# Designing a nanobody against a Geoglobus TOPRIM protein

The target is a TOPRIM domain-containing protein from Geoglobus, possibly one domain of a longer chain. The site is a mostly helical surface that mixes hydrophobic and charged side chains. All structures and binding effects here are computed, not measured, and may be mistaken.

Target sequence: MIGLREFEKLLRLIEELRIESESGAVILVEGRKDTIALRKLGVRGEIIETSTTSNHSIFDAVGERKVVIFTDWDNKGKKLKTRLSELFRNADTGIWDGVSAITGRYIHSVEELPDFIESLYIHHRKRM

Starting nanobody: QVQLQESGGGLVQAGSSLRLACAATGSTFGIGIMGWYRQAPGKQRGMVAIITDSGETDYADSVKGRFTISRDNAKNTVYLQMNSLKPEDTATYYCHAFEFSSGLGGIAIRGYWGQGTQVTVSS

Predicted complex (target, then binder):
């Protein structure tokens, strides 16, 4: 289980994601389970599920807005992140980098984040 | 809405001590983690010390042994005792708090920042 410092940093990264979304950024995820996970974490702005949306449609929907790439961090998710970064040169991948660095030994997908964060919250409260 | 009010910053000589305080008001739920961050001009904001409502702490390596974080849960107030201050401790110090609540579909977590308090350490 990750320590307090990494847990707190993970929470701050999720807060950054929420702030980007509230500021009008479009978040690109793989599929619907990822959208559901991010809604549980309080992300409320536009999310596009790239597995069911063509690149043309993504490009049209995004327009000139900032893009945040938040795919899974398994092999498939990493390849998708790279491809989306090439399509959207201005996309933010910094939040992905931070979250995958903290969590990547334990989970590999966005959909796993809510339960993982809850388990960390319980673990650190029990150390009391 | 949670509001964070920092106090205790100032200008001091190297080797001196300061005690920062940050009071959180307006929380409807519980504040589970509080902490201090600092930012010097031209640098990124970095963690100094954090503390949970159970008293678990962590510190940046650069302040271990000199700084002590503590918390009064009844007042939702976090303190930073800064001893043996060095010029490199000069920065704006920001309070941060995570409010944890039970929401639909799990635990909701929201972060809040204070406005910051200046600490300047002269040689």
């Amino acid at each position: 289980m990750i320590g307090l410092r990494e847990f707190e940093k993970l929470l701050r990264l999720i807060e950054e994601l929420r702030i980007e979304s509230e500021s009008g950024a479009v978040i690109l995820v793989e599929g619907r389970k990822d959208t559901i996970a991010l809604r549980k974490l309080g992300v409320r702005g536009e999310i596009i599920e790239t597995s069911t949306t063509s690149n043309h449609s993504i490009f049209d929907a995004v327009g000139e807005r900032k893009v945040v790439i938040f795919t899974d961090w398994d092999n498939k998710g990493k390849k998708l992140k790279t491809r989306l970064s090439e399509l959207f040169r201005n996309a933010d991948t910094g939040i992905w980098d931070g979250v995958s660095a903290i969590t990547g030994r334990y989970i590999h997908s966005v959909e796993e984040l809510p339960d993982f964060i809850e388990s960390l919250y319980i673990h650190h409260r029990k150390r009391m | 809405q949670v509001q964070l009010q920092e106090s205790g910053g100032g200008l001091v000589q190297a080797g001196s001590s300061l005690r920062l305080a940050c009071a959180a008001t307006g929380s409807t739920f519980g504040i589970g983690i509080m902490g201090w961050y600092r930012q010097a001009p031209g640098k990124q904001r970095g963690m100094v010390a954090i503390i949970t409502d159970s008293g678990e702490t962590d510190y940046a390596d650069s302040v271990k042994g000199r700084f002590t974080i503590s918390r009064d849960n009844a007042k939702n107030t976090v303190y930073l005792q800064m001893n043996s201050l060095k010029p490199e401790d000069t920065a704006t110090y920001y309070c941060h708090a995570f409010e944890f609540s039970s929401g639909l579909g799990g635990i909701a977590i929201r972060g809040y920042w204070g406005q910051g308090t200046q600490v300047t350490v002269s040689s």

Numbering is sequential along each chain, not by an antibody scheme. Each round changes the reference, the best nanobody so far, and is compared with it.

## Round 1

How does the starting nanobody respond to S54K, E56Y, D58E and I109L?

Predicted affinity is much lower. In CDR2, Tyr56 touches target Met128 but loses the glutamate's salt bridge to target Arg127 and hydrogen bond to target His124. Lys54 also brings positive charge near target Arg125, so the loop probably suits this basic patch less well.

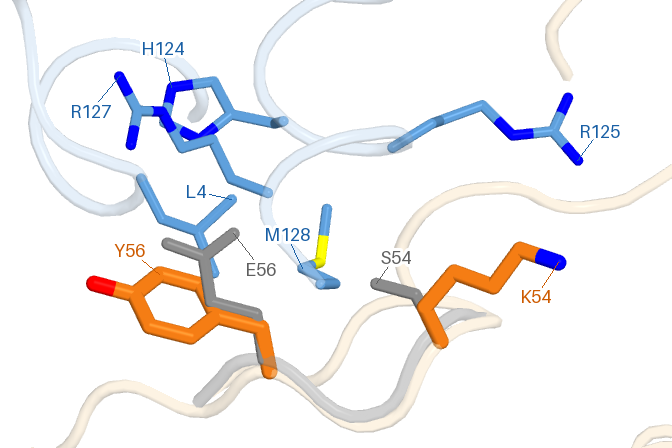
E56Y and S54K near target His124, Arg125, Arg127 and Met128, with old side chains gray, new ones orange and target residues blue. Here and below, any dashes link polar atoms that lie close in one sampled model; only those that persist from model to model count as bonds in the text.

## Round 2

What do E56H and G111I do?

They are predicted to be strongly deleterious. Binder His56 only grazes target Leu4 and His124, and the salt bridge is gone. Binder Ile111 meets target Glu15, but the pose shifts and binder Ile107 leaves target Tyr121.

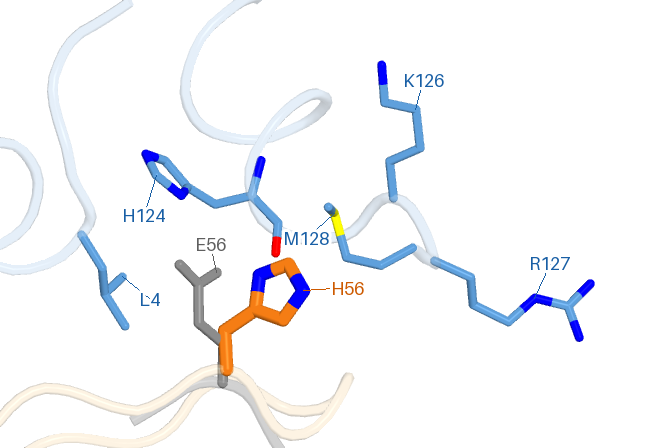
E56H with target Leu4, His124 and Arg127.

## Round 3

What follows from I50Y, F98I and R110L?

The variant is predicted to bind far more weakly. It docks differently, with binder Tyr50 against target Arg12 instead of Leu4 and Glu8. Binder Ile98 trades target Glu8, Leu11 and Arg12 for Glu15, while uncharged Leu110 cannot keep the salt bridge to target Glu22.

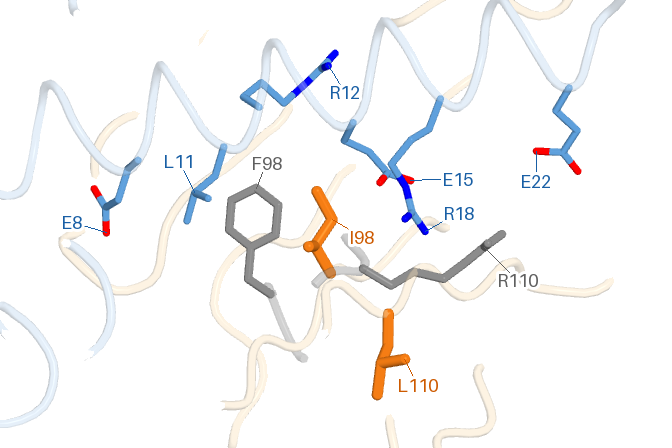
F98I and R110L with target Glu8, Leu11, Arg12, Glu15, Arg18 and Glu22.

## Round 4

How do H96Y, I107H and I109Q affect the design?

Predicted affinity decreases. In CDR3, His107 loses the isoleucine's contacts with target Glu118 and Tyr121, and Gln109 keeps a backbone hydrogen bond to target Arg18 but leaves Leu11. Binder Tyr96 trades a hydrogen bond to target Glu15 for contact with Glu8 and Arg12. Lost hydrophobic packing may outweigh the hydrogen bonds gained elsewhere.

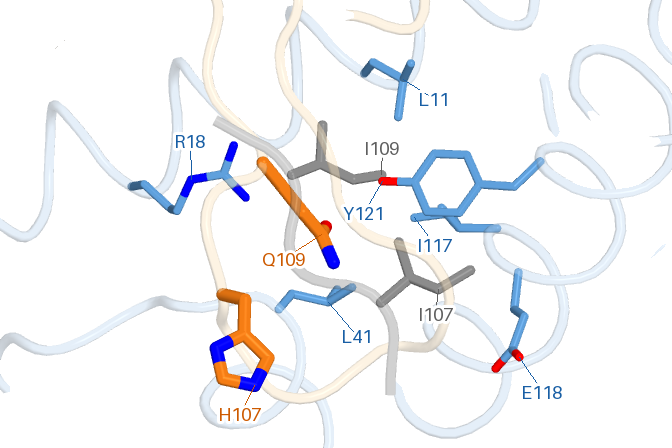
I109Q and I107H with target Leu11, Arg18, Glu118 and Tyr121.

## Round 5

What happens with D53Y, I109V and Y112R?

This is a far poorer predicted binder. No reliable pose emerges, so contacts cannot explain the result. Of the binder residues replaced, only Ile109 has a firm hold in the reference, at target Leu11 and Arg18.

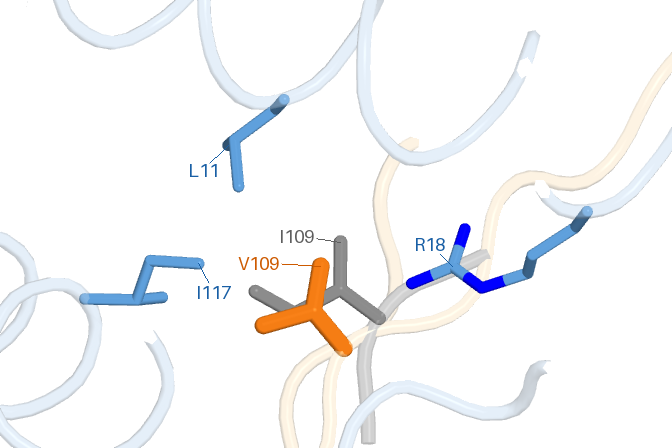
I109V with target Leu11, Arg18 and Ile117.

## Round 6

Where do F100L and A108L leave the design?

Predicted affinity increases, and both changes enter the reference. Binder Leu100 keeps the phenylalanine's contacts with target Leu11 and Tyr121, while position 108 makes no lasting contact before or after. Binder Ile107 leaves target Tyr121, and binder Ser54 gains a hydrogen bond to the backbone of target His124. The smaller side chain at 100 may let the loops settle, though neither change is tested alone.

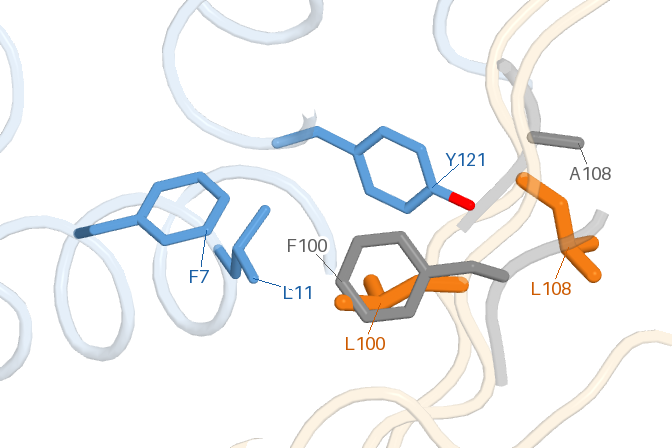
F100L and A108L with target Phe7, Leu11 and Tyr121.

## Round 7

What is the effect of E56D, D58S and I107S?

Predicted affinity decreases sharply. Binder Asp56 keeps its charge but loses the bonds to target His124 and Arg127, plausibly because it is shorter. Binder Ser58 gives up a salt bridge to target Arg5. Ser107 loses the isoleucine's packing against target Leu41, Pro114 and Ile117, and its backbone hydrogen bond with target Lys40.

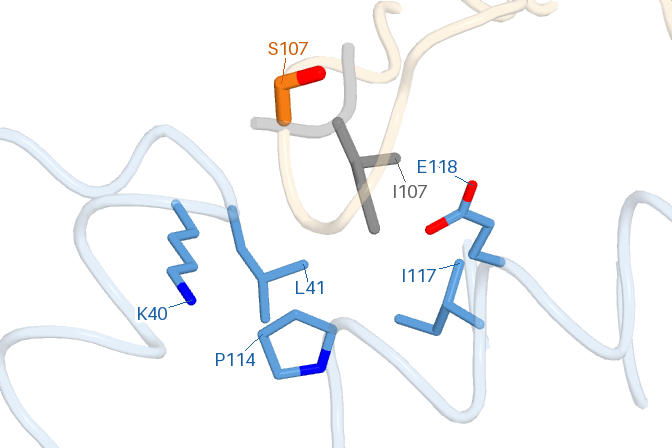
I107S with target Lys40, Leu41, Pro114 and Ile117.

## Round 8

How do F29S, G32Y, F98S and G111T fare?

The variant is predicted to bind more tightly and becomes the reference. In CDR1, Tyr32 rests against target Phe7 and Tyr121, where glycine made no stable contact, and Ser29 stays out of the interface. Binder Ser98 surrenders most of the phenylalanine's contacts, but Thr111 meets target Arg12 and Glu15, and binder His96 now hydrogen-bonds to target Glu8. The new aromatic packing may compensate for the lost ring, though no single change can be credited.

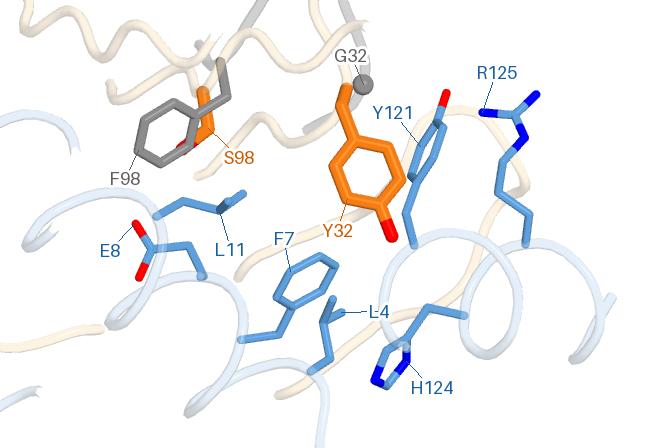
F98S and G32Y with target Phe7, Glu8, Leu11 and Tyr121.

## Round 9

What comes of G106S and I109P?

Predicted affinity is much lower. Binder Pro109 still touches target Leu11 and Ile14, and Ser106, like the glycine, only brushes target Lys40. However, binder Ile107 loses target Leu41 and Ile117. Both changes restrict the backbone, which may pull CDR3 out of its preferred shape.

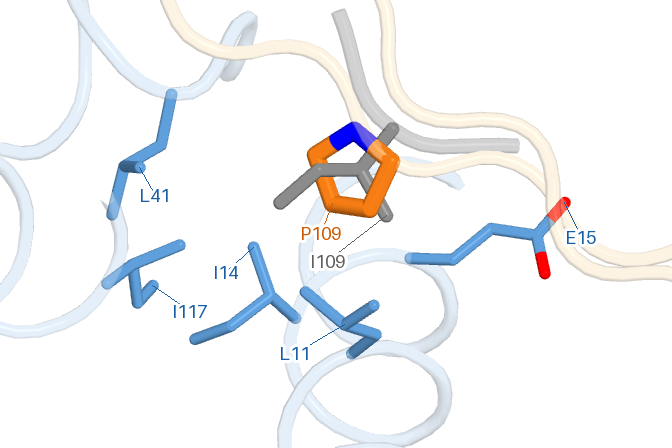
I109P with target Leu11, Ile14, Leu41 and Ile117.

## Round 10

What do S101N and S102Q bring?

They are predicted to be about neutral, so the reference stands. Binder Gln102 exchanges the serine's hydrogen bond to target Glu118 for contact with Tyr121, perhaps an even trade. Neither side chain at binder position 101 engages the target.

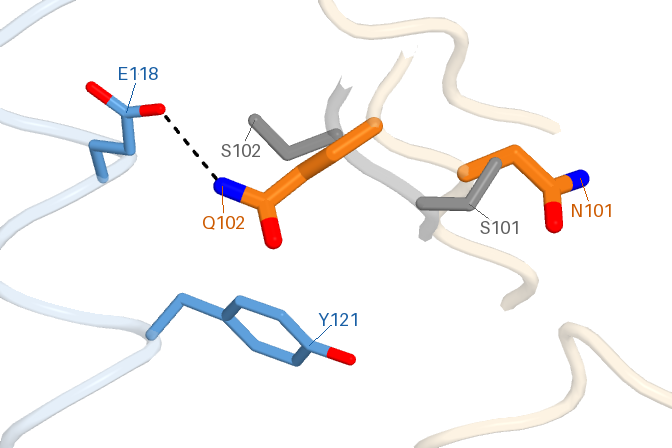
S102Q and S101N with target Glu118 and Tyr121.

## Round 11

What if D53S accompanies S101N and S102Q?

The combination is predicted to be beneficial, and all three changes carry forward. Comparison with round 10 points to D53S, at least in this company, even though it removes a salt bridge to target Arg125. CDR2 may be freer to settle: Ser54 now hydrogen-bonds to the backbone of target Arg127, and Glu56 adds contact with target Met128. Binder Gln102 both bonds to target Glu118 and touches Tyr121.

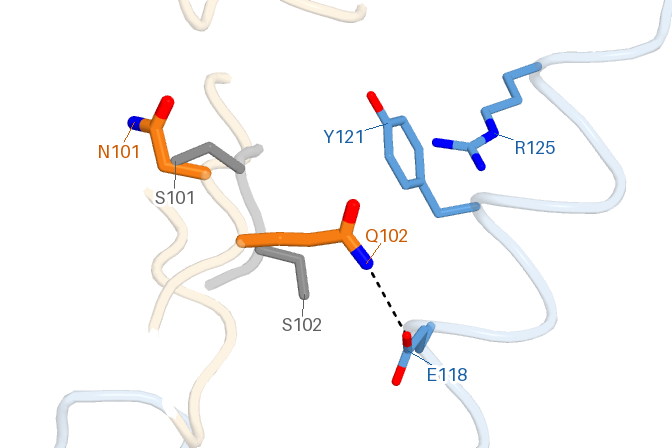
S102Q and S101N with target Glu118, Tyr121 and Arg125.

## Round 12

How does the design take S54W and I109K?

It is a much poorer predicted binder, with no dependable pose to inspect. Tryptophan may crowd the spot where binder Ser54 meets target Arg127. Lysine would put a charge where binder Ile109 lies among hydrophobic target Leu11, Ile14 and Ile117.

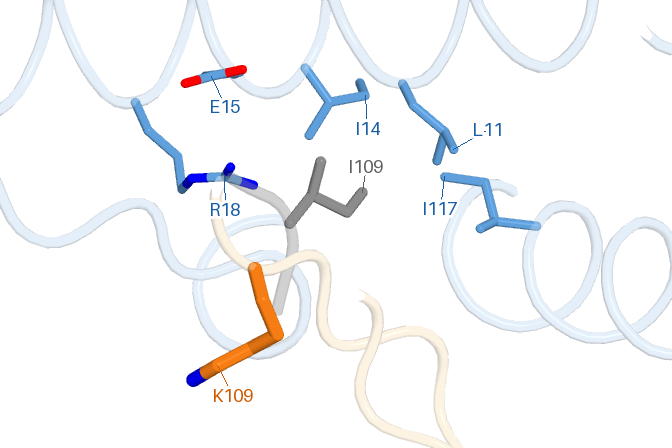
I109K with target Leu11, Ile14 and Ile117.

## Round 13

What results from I33L, I107T and L108G?

The variant is predicted to bind much more weakly. Binder Leu33 adds contact with target Leu4, but Thr107 loses target Ile117, Glu118 and the backbone bond to Lys40. Gly108 removes only glancing contacts, though it may loosen the loop. Binder Ser54 and Asp58 also lose hydrogen bonds to the target's backbone.

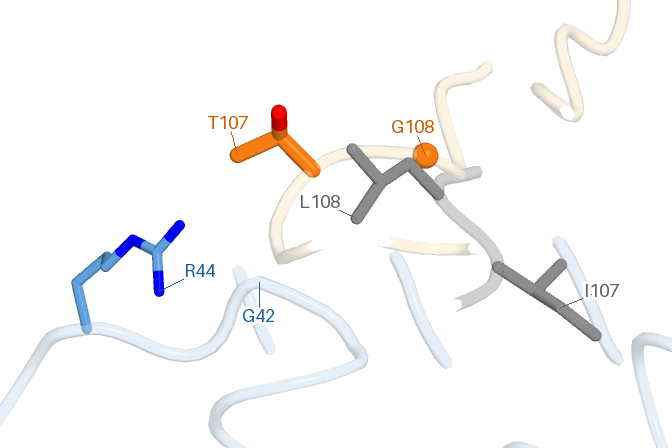
I107T and L108G near target Gly42 and Arg44, with the old binder laid onto the new pose.

## Round 14

How do E56M and T57F compare with the reference?

Predicted affinity is far lower. The nanobody sits differently, with Met56 against target Lys9 and Phe57 making no lasting contact. Methionine has roughly glutamate's length but cannot replace its polar bonds to target His124 and Arg127, suggesting that reach alone is not enough.

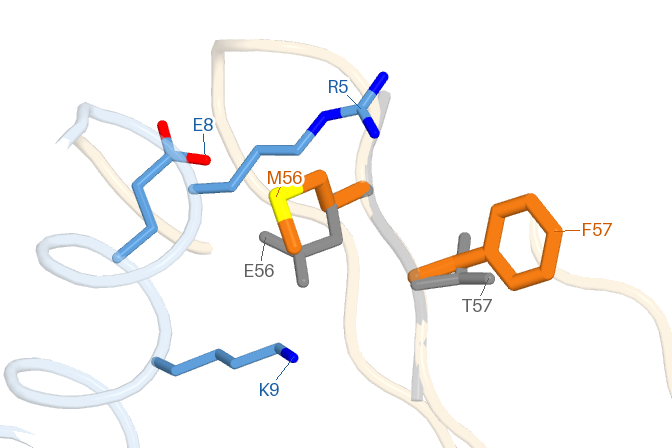
E56M and T57F near target Arg5, Glu8 and Lys9, with the old binder laid onto the new pose.

## Round 15

What do I50E and Q102S do to the design?

The pair is predicted to be highly deleterious. Binder Ser102 retains the glutamine's contacts with target Glu118 and Tyr121, making I50E the likelier cause. It puts an acid where isoleucine meets target Leu4 and Glu8, and in the altered pose Glu50 lies near another negative charge, target Glu15.

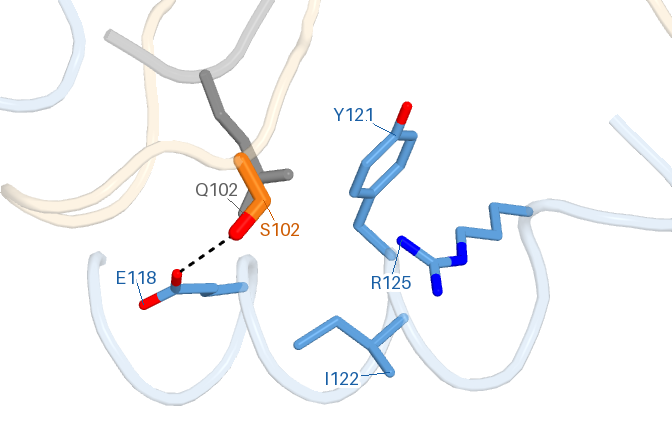
Q102S with target Glu118 and Tyr121.

## Round 16

What is the outcome of Y32F, E56N, L100D and R110K?

Predicted affinity decreases greatly, and the pose is too uncertain to assign a cause. Chemically, binder Asn56 cannot form the salt bridge to target Arg127, and Asp100 places a charge where leucine meets target Leu11 and Tyr121. The other two changes are more conservative.

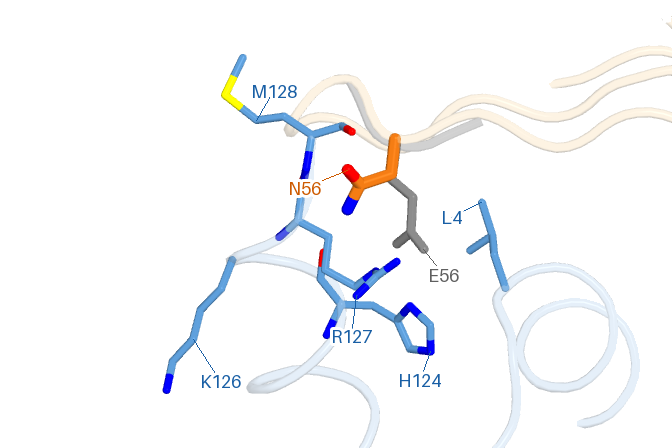
E56N near target Leu4, His124 and Arg127, with the variant laid onto the earlier design's pose.

## Round 17

What happens with I50V, D58S and H96L?

The result is a far poorer predicted binder, in a different pose. Binder Val50 and Ser58 both move to target Arg12, abandoning the Leu4 contact and the Arg5 salt bridge, respectively. Binder Leu96 lies against target Ile19 and cannot make histidine's hydrogen bond to target Glu8.

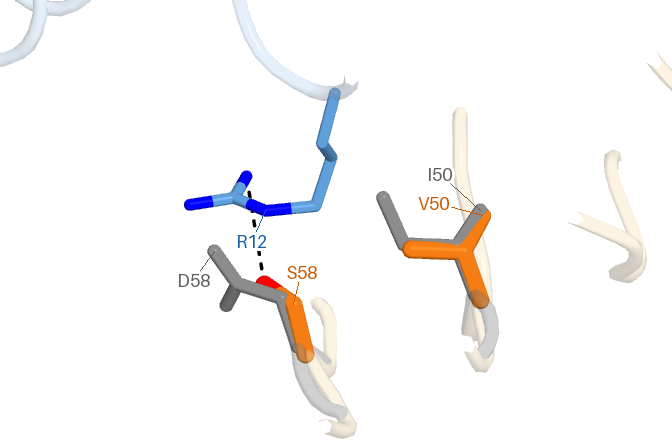
D58S and I50V near target Arg12, with the old binder laid onto the new pose.

## The best design

The round 11 design is the best overall, with a confidently modelled interface and much higher predicted affinity than the start. It carries F29S, G32Y, D53S, F98S, F100L, S101N, S102Q, A108L and G111T.

Its sequence: QVQLQESGGGLVQAGSSLRLACAATGSTSGIYIMGWYRQAPGKQRGMVAIITSSGETDYADSVKGRFTISRDNAKNTVYLQMNSLKPEDTATYYCHASELNQGLGGILIRTYWGQGTQVTVSS

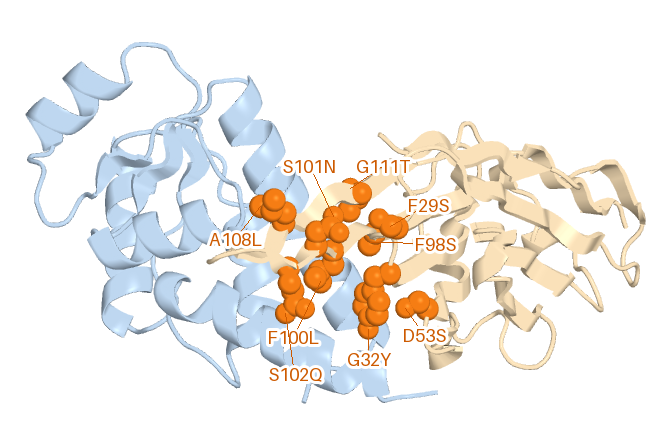
The whole final complex, with the target pale blue, the binder pale orange and side chains that differ from the start as orange spheres.

## What this target wants

The predictions favor acidic binder residues facing two target arginines: Glu56 for Arg127, also bonding to His124, and Asp58 for Arg5. Nearby, they favor small, uncharged serines at binder positions 53 and 54.

They also favor hydrophobic side chains on the target's helices: binder Ile50 against Leu4, Leu100 against Leu11 and Tyr121, Ile107 against Ile117, and Ile109 against Leu11, Ile14 and Ile117. Binder Tyr32 supplies an aromatic ring for target Phe7 and Tyr121. Polar groups complete the interface, with binder Tyr37 and His96 bonding to target Glu8, and Gln102 to target Glu118.

The predictions argue against shortening or neutralizing Glu56, putting bulk or positive charge at 54, and placing polar or charged residues at the hydrophobic positions. Even similar replacements for Ile50 and Ile109 appear only in poorer predicted binders. Because changes always come in groups, these preferences are inferences from recurring patterns.